Q: What is the target, and where is the site?

A: It is a tetratricopeptide repeat protein from Oscillatoriophycideae, possibly a single domain. The site spans helices and their connecting loops.

Q: Here is the target: MAACNNAETLAPNDLNIKDSRGLVRALTGDNKGAIEDFQAFIQGTNNREAEERRQSWINDLENNQNPFTSEELDKLKKESESN

And the starting antibody Fv, numbered sequentially along each chain: VH: QVQLQQSGPGLVKPSGTLSLTCAVSGASMNYANLLSWVRQSPGRGLEWIGGILGLGNTNYSPSLKSRVTMSVDQPKNQFSLHLTSVTAADTAVYYCARIEFNRQYWGQGTLVTVSS VL: DIQLTQSPSSLSVSVGDRVTITCRASQASEYSLAWYQQKPGKAPKLLLYAVDKLASGVPSRFSGSGSGTDFTLTISSLQPEDFATYYCQHFGDYFFFGGGTKVEIK

The two are predicted to dock like this:
Amino acid sequence: MAACNNAETLAPNDLNIKDSRGLVRALTGDNKGAIEDFQAFIQGTNNREAEERRQSWINDLENNQNPFTSEELDKLKKESESN
Amino acid sequence: QVQLQQSGPGLVKPSGTLSLTCAVSGASMNYANLLSWVRQSPGRGLEWIGGILGLGNTNYSPSLKSRVTMSVDQPKNQFSLHLTSVTAADTAVYYCARIEFNRQYWGQGTLVTVSS
Amino acid sequence: DIQLTQSPSSLSVSVGDRVTITCRASQASEYSLAWYQQKPGKAPKLLLYAVDKLASGVPSRFSGSGSGTDFTLTISSLQPEDFATYYCQHFGDYFFFGGGTKVEIK
């Protein structure tokens, strides 16, 4: 009974919260927590490009590489503005 | 090179509003940066005031939340602190900071004195 | 809220000494923890991030360790430029600092 209330939809605000927390976790070196948050974002999005970007970040973080160059952060800003 | 330059008045009257601005050079301001304000009362330790986290969300220290706001002016590449209803207890050196993984950039510090 | 308690609040030490500073979290967490050095009149300088990783340009005599509630900054052989105040900070729901540890010349 109780498990069906969020199977398909997270509020857009909830996805943005997880994505923002993931960025904070990654930018402060909490790679495990960041990966969890980005995986949750991927599960809730229908945007293929956004999904592929977070998957690329996850791969980098799993290899102890920082995906967040100034260029990547500028791309993320443009993504946010498109919404 | 990323640099943070602070500006704003060093003297504020009691009950007034403390307002500081941090200008960022050498990097774009965007929502994915970790931007924060930190203060240090004379002879005491560092106190985190709050920040702009993730995709532009603000988060404030619970002890200051009712009096603090922070904002970003992206065209000017600046972010700001406003602290209302100040008292002598708010006299401190105020720092802005930008956190990027294994690097952090700090402003030079601004002494703000709350006095009549 | 996770509070940080640093100890000791101050140390009197000599050049060459091994220095150990502790930071205790009020509850166990997997939150990232950083260490800072601050000299009078200057902004804090990042020493360590993610508990045990050296920031760029920081000498290898600085090291960090810890897990759960207990975290440690170690200076293996204190140098004259290491007399300063040291802070821990965690990056959880709030970015609170510890109370600081002043390292002074004996």

What kind of evidence is there?

A: All structures and outcomes here are computed predictions, untested by experiment.

Q: How is predicted binding affected by heavy serine 28 to alanine with heavy tyrosine 31 to tryptophan?

A: It isn't, really, so the start remains the current lead. Neither old residue holds a steady contact, nor does heavy Ala28. In a shifted pose, heavy Trp31 reaches target Leu23, Trp57, Phe68, Leu73 and Leu76, but those contacts don't translate into a gain.

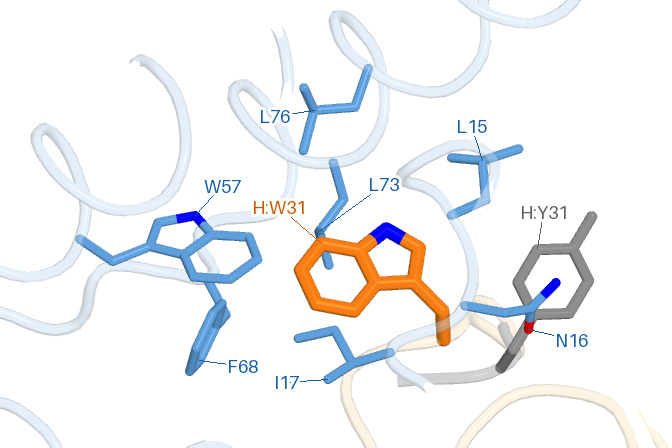
Heavy tyrosine 31 to tryptophan near target Trp57 and Phe68, with the old side chain overlaid in gray, the new in orange and the target in blue. The close-ups each come from a single predicted structure, whose polar contacts are dashed; the text counts only contacts that most of the models share.

Q: How would you describe the impact of heavy alanine 32 to phenylalanine with light glutamate 30 to aspartate?

A: Positive, by prediction, and this mutant becomes the current lead. Heavy Ala32 meets only target Leu73; as the binder shifts, the ring adds Leu23, Trp57, Phe68, Glu72 and Leu76. Covering this largely hydrophobic patch plausibly helps, while light position 30 just grazes target Asp30 either way.

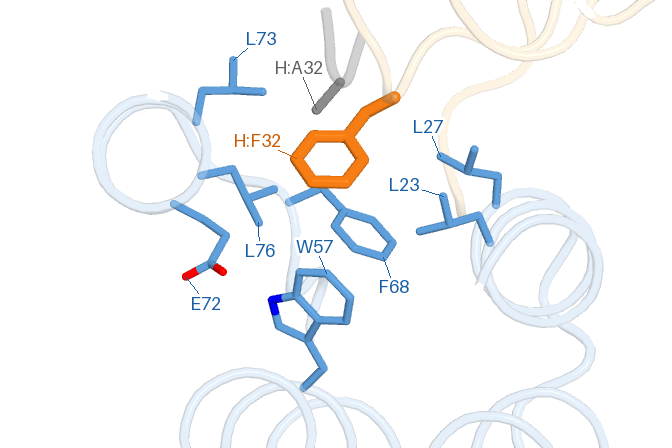
Heavy alanine 32 to phenylalanine beside target Trp57, Phe68 and Leu73.

Q: Does heavy asparagine 59 to tryptophan with heavy phenylalanine 101 to tyrosine make the binder stickier?

A: No, it is predicted to be about equally sticky, so the current lead stays. Heavy position 59 moves from target Ala2 and Ala3 to Val24. Heavy Tyr101 keeps a backbone hydrogen bond with target Leu27 and adds a bond to Asn31. Heavy Phe32 loses target Phe68, perhaps offsetting this.

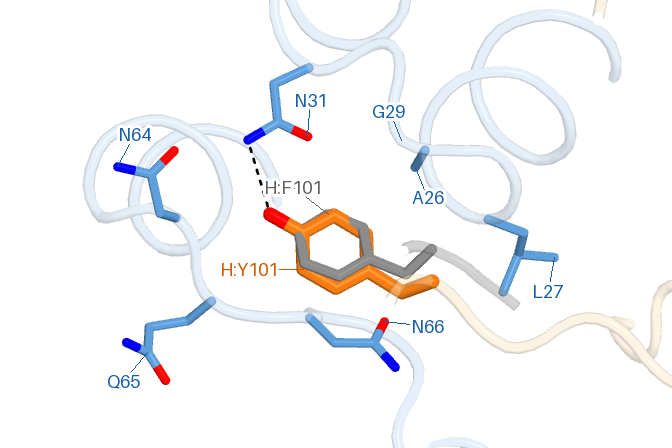
Heavy phenylalanine 101 to tyrosine near target Asn31 and Asn66.

Q: Beneficial, detrimental or neutral: heavy isoleucine 99 to tryptophan with heavy phenylalanine 101 to asparagine?

A: Detrimental, as modelled, and it is dropped. Heavy position 99 meets target Thr28 either way. Heavy Asn101 gains hydrogen bonds to target Ala26 and Asn31 but leaves Asn64 and Gln65. Polar bonds, which compete with water, may poorly replace the ring's packing.

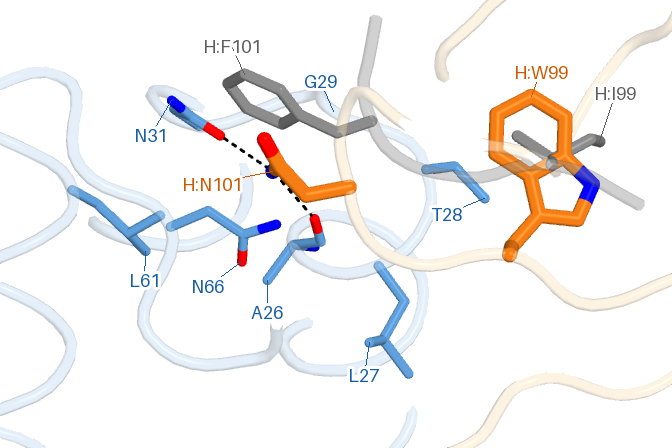
Heavy phenylalanine 101 to asparagine and isoleucine 99 to tryptophan near target Ala26, Thr28 and Asn31.

Q: With heavy leucine 34 to phenylalanine and heavy glutamine 104 to glutamate, would the binder hold more firmly?

A: Yes, far more firmly in the prediction, making this the current lead. Local contacts don't explain it: heavy Leu34 rests on target Leu27, its replacement only skims Val24 and Leu27, and heavy position 104 has no lasting contact either way. The shifted pose may matter, bringing heavy Tyr31 onto target Leu23 and Leu76, and heavy Phe101 onto Ala26.

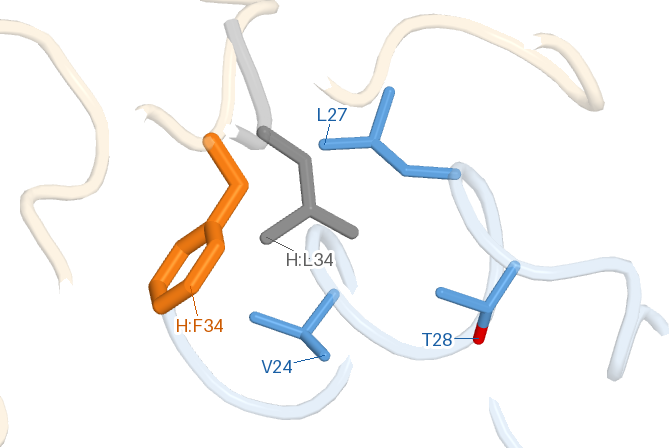
Heavy leucine 34 to phenylalanine near target Val24 and Leu27.

Q: Is heavy tyrosine 31 to tryptophan with heavy phenylalanine 101 to methionine expected to enhance or reduce affinity?

A: It is expected to reduce it sharply, so the current lead stands. No reliable pose emerges. Heavy Phe101 lies against target Ala26, Leu61 and Gln65 through Phe68, where flexible methionine may not substitute for a flat ring. Enlarging heavy Tyr31 beside target Leu23 and Leu76 could also contribute.

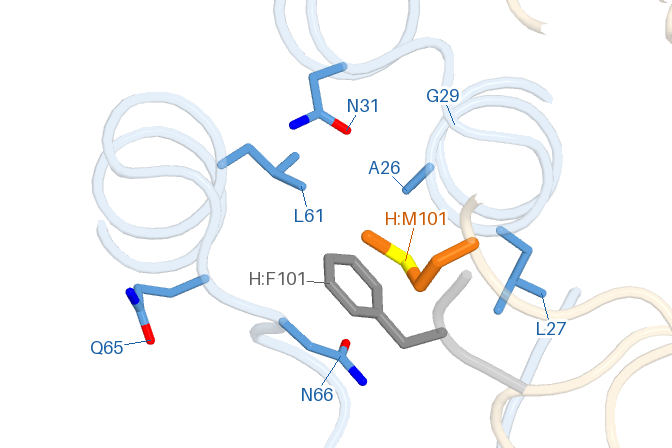
Heavy phenylalanine 101 to methionine near target Leu61 and Asn66.

Q: How is predicted binding affected by heavy phenylalanine 101 to tyrosine with light tyrosine 49 to glutamine?

A: Hardly at all, and the current lead is kept. Heavy Tyr101 retains the ring's contacts except target Ala26, suggesting either ring suits. Light position 49 trades target Gly29 for Thr28.

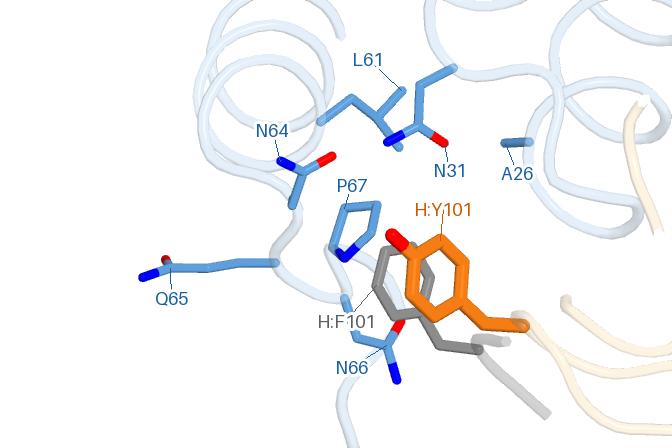
Heavy phenylalanine 101 to tyrosine near target Leu61 and Pro67.

Q: What is the impact of heavy phenylalanine 32 to methionine with light phenylalanine 95 to methionine?

A: Strongly negative in the model, so neither is kept. The binder's placement becomes uncertain. One lost ring covers the target's Trp57 patch and the other Val24, so hydrophobicity without the right shape may be insufficient.

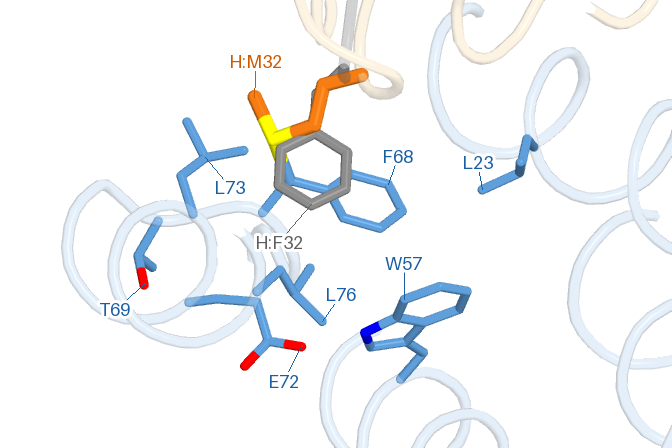
Heavy phenylalanine 32 to methionine near target Trp57, Phe68 and Leu73.

Q: Does heavy asparagine 33 to isoleucine with heavy phenylalanine 101 to threonine make it stickier?

A: No, much less sticky by prediction, and the mutant is discarded. Heavy position 33 stays at the margin. Heavy Thr101 merely brushes target Leu27, seemingly too short to reach Leu61 and the Gln65 loop as phenylalanine does.

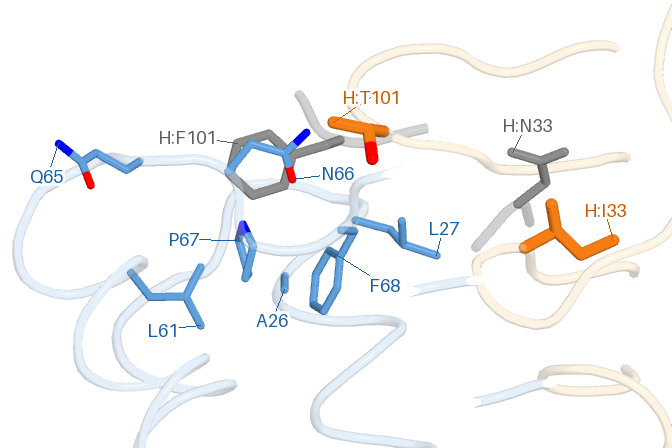
Heavy phenylalanine 101 to threonine and asparagine 33 to isoleucine near target Leu27 and Leu61.

Q: Which label fits heavy leucine 53 to glycine with light tyrosine 31 to arginine: beneficial, detrimental or neutral?

A: Detrimental, by a large computed margin, so the current lead holds. Glycine has no side chain to replace leucine's packing against target Ser20, Leu23 and Val24. Heavy Phe101 also loses target Leu61, Gln65 and Pro67. Light Arg31, like the tyrosine, scarcely meets target Asp30.

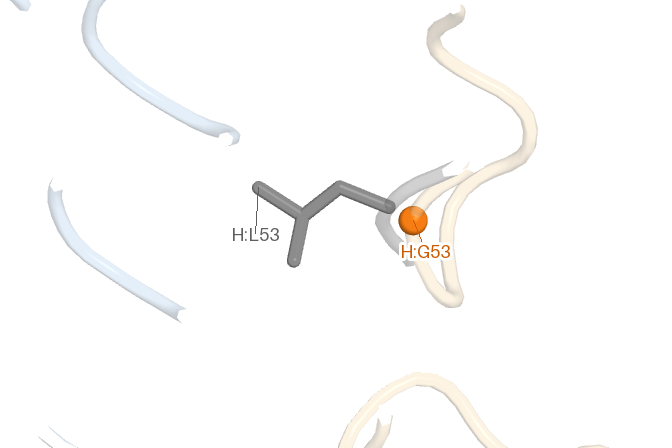
Heavy leucine 53 to glycine, with the old binder overlaid on the new pose.

Q: Would heavy phenylalanine 101 to methionine with light tyrosine 31 to phenylalanine give a firmer hold?

A: No, a far weaker one is predicted, and both are dropped. No dependable pose forms. Light Tyr31 is peripheral in the current lead, and heavy Met101 recurs with a different partner, pointing to the missing ring.

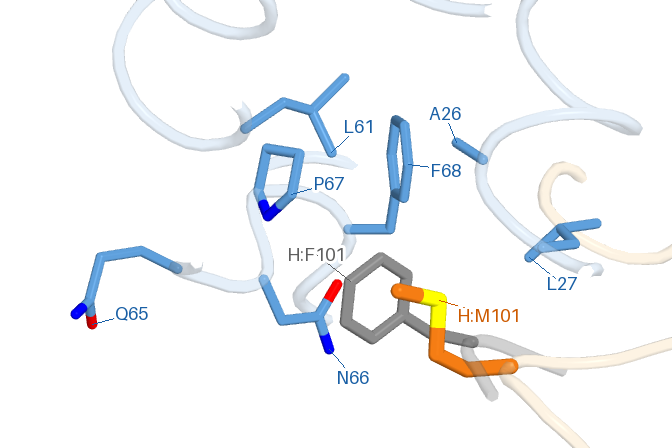
Heavy phenylalanine 101 to methionine near target Leu61, Pro67 and Phe68.

Q: Is heavy asparagine 59 to methionine with light glycine 92 to aspartate expected to enhance or reduce affinity?

A: It is expected to enhance it, and becomes the current lead. Neither old residue has a stable contact. Now heavy Met59 lies against target Val24, and negatively charged light Asp92 forms salt bridges with target Arg21 and Arg25. Either could be responsible.

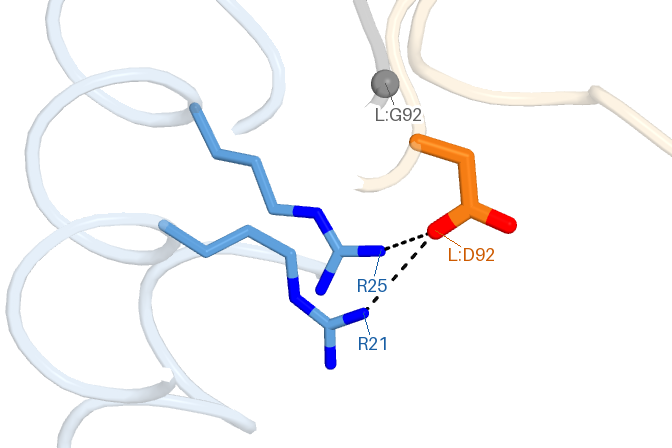
Light glycine 92 to aspartate beside target Arg21 and Arg25.

Q: How is predicted binding affected by heavy phenylalanine 101 to isoleucine with light aspartate 92 back to glycine?

A: Very negatively, leaving the current lead in place. The pose cannot be trusted. The mutant removes both the ring beside target Leu61 and the charge facing Arg21 and Arg25, so their costs can't be separated.

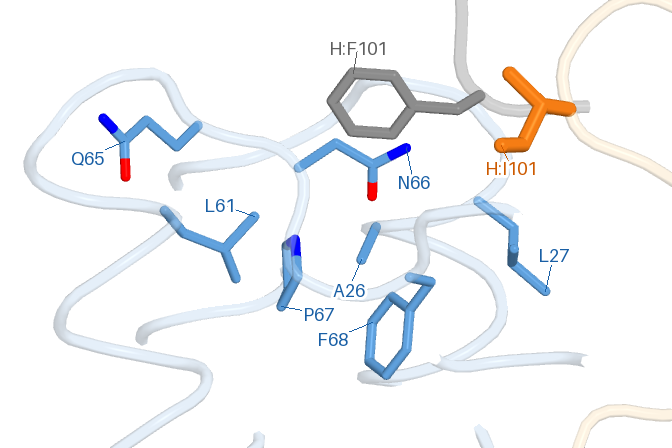
Heavy phenylalanine 101 to isoleucine near target Leu61 and Phe68.

Q: How would you describe the impact of heavy phenylalanine 34 back to leucine with light valine 51 to alanine?

A: Negligible, as computed, so the current lead stays. Either heavy residue meets target Val24, suggesting the ring is dispensable here. Light position 51 remains off the interface, and light Asp92 keeps its bridge to target Arg21 while losing Arg25.

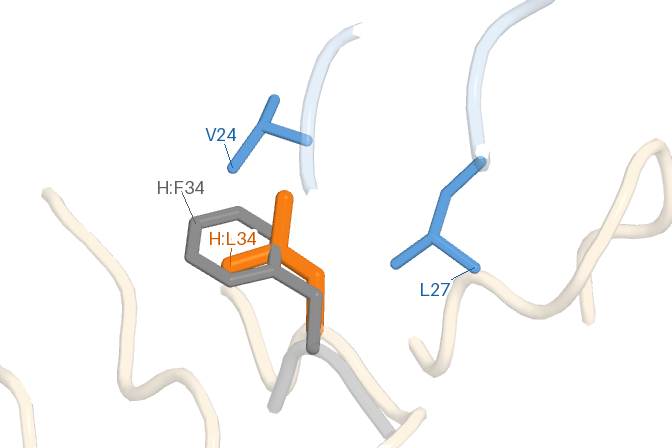
Heavy phenylalanine 34 to leucine near target Val24 and Leu27.

Q: Does heavy leucine 53 to arginine with heavy asparagine 57 to valine make it stickier?

A: No, it is modelled as far less sticky and is not kept. There is no convincing pose. Heavy Asn57 only skims target Ser20, whereas heavy Arg53 would put a charge where leucine covers target Leu23 and Val24, the likelier problem.

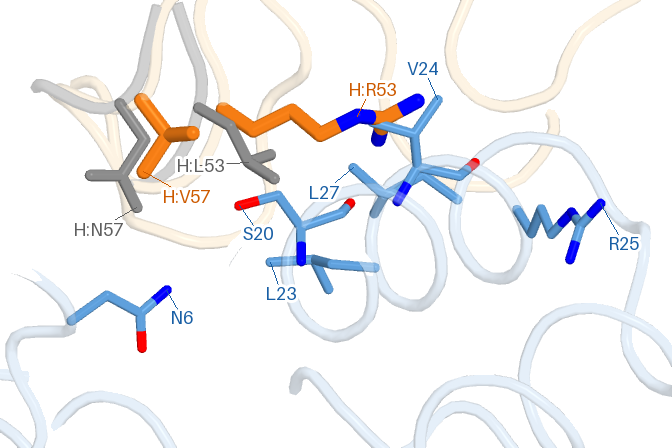
Heavy leucine 53 to arginine and asparagine 57 to valine, overlaid on the earlier pose near target Ser20, Leu23 and Val24.

Q: Beneficial, detrimental or neutral: heavy phenylalanine 32 to glycine with heavy glutamate 100 to valine?

A: Severely detrimental in the prediction, so the current lead stands. Heavy Gly32 loses target Trp57, Glu72 and Leu76 and only grazes Phe68 and Leu73, probably leaving the patch underfilled. Heavy position 100 brushes target Leu27 either way.

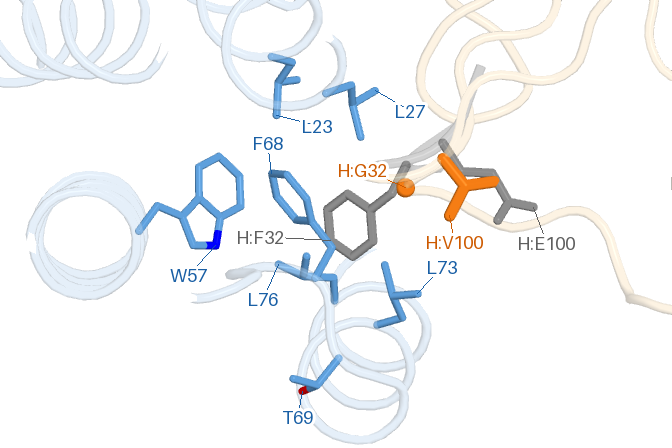
Heavy phenylalanine 32 to glycine and glutamate 100 to valine near target Leu27, Trp57 and Phe68.

Q: Which design comes out best?

A: The one carrying heavy Phe32, Phe34, Met59 and Glu104 with light Asp30 and Asp92. It is predicted to bind far better than the start, with a confidently modelled interface: VH: QVQLQQSGPGLVKPSGTLSLTCAVSGASMNYFNFLSWVRQSPGRGLEWIGGILGLGNTMYSPSLKSRVTMSVDQPKNQFSLHLTSVTAADTAVYYCARIEFNREYWGQGTLVTVSS VL: DIQLTQSPSSLSVSVGDRVTITCRASQASDYSLAWYQQKPGKAPKLLLYAVDKLASGVPSRFSGSGSGTDFTLTISSLQPEDFATYYCQHFDDYFFFGGGTKVEIK

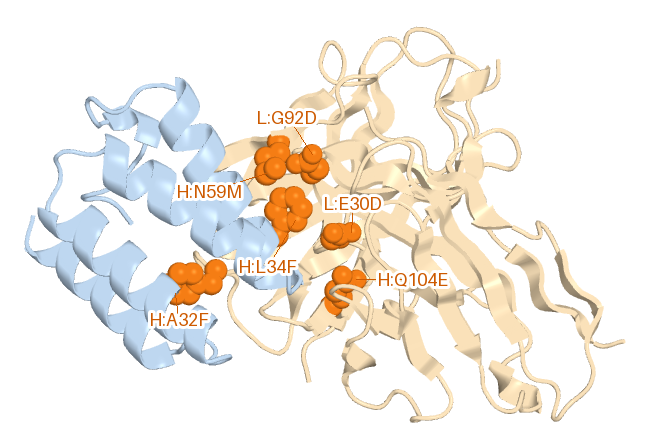
The final complex, with the target pale blue, the binder pale orange and the changed side chains as orange spheres.

Q: What does this target want from a binder?

A: The predictions favor phenylalanine at heavy 32, against target Trp57, Phe68, Leu73 and Leu76, and phenylalanine or tyrosine at heavy 101, against target Leu61 and the Gln65 loop. Around target Val24, they favor hydrophobic side chains: heavy Leu53, Met59 and Phe34 or Leu34, with light Phe95. Acidic light Asp92 and Asp93 complement the target's positive charge at Arg21, with light Asp92 also reaching Arg25.

They disfavor nonaromatic replacements at heavy 32 or 101, and glycine or arginine at heavy 53. Because the mutations come in pairs, each preference is an inference.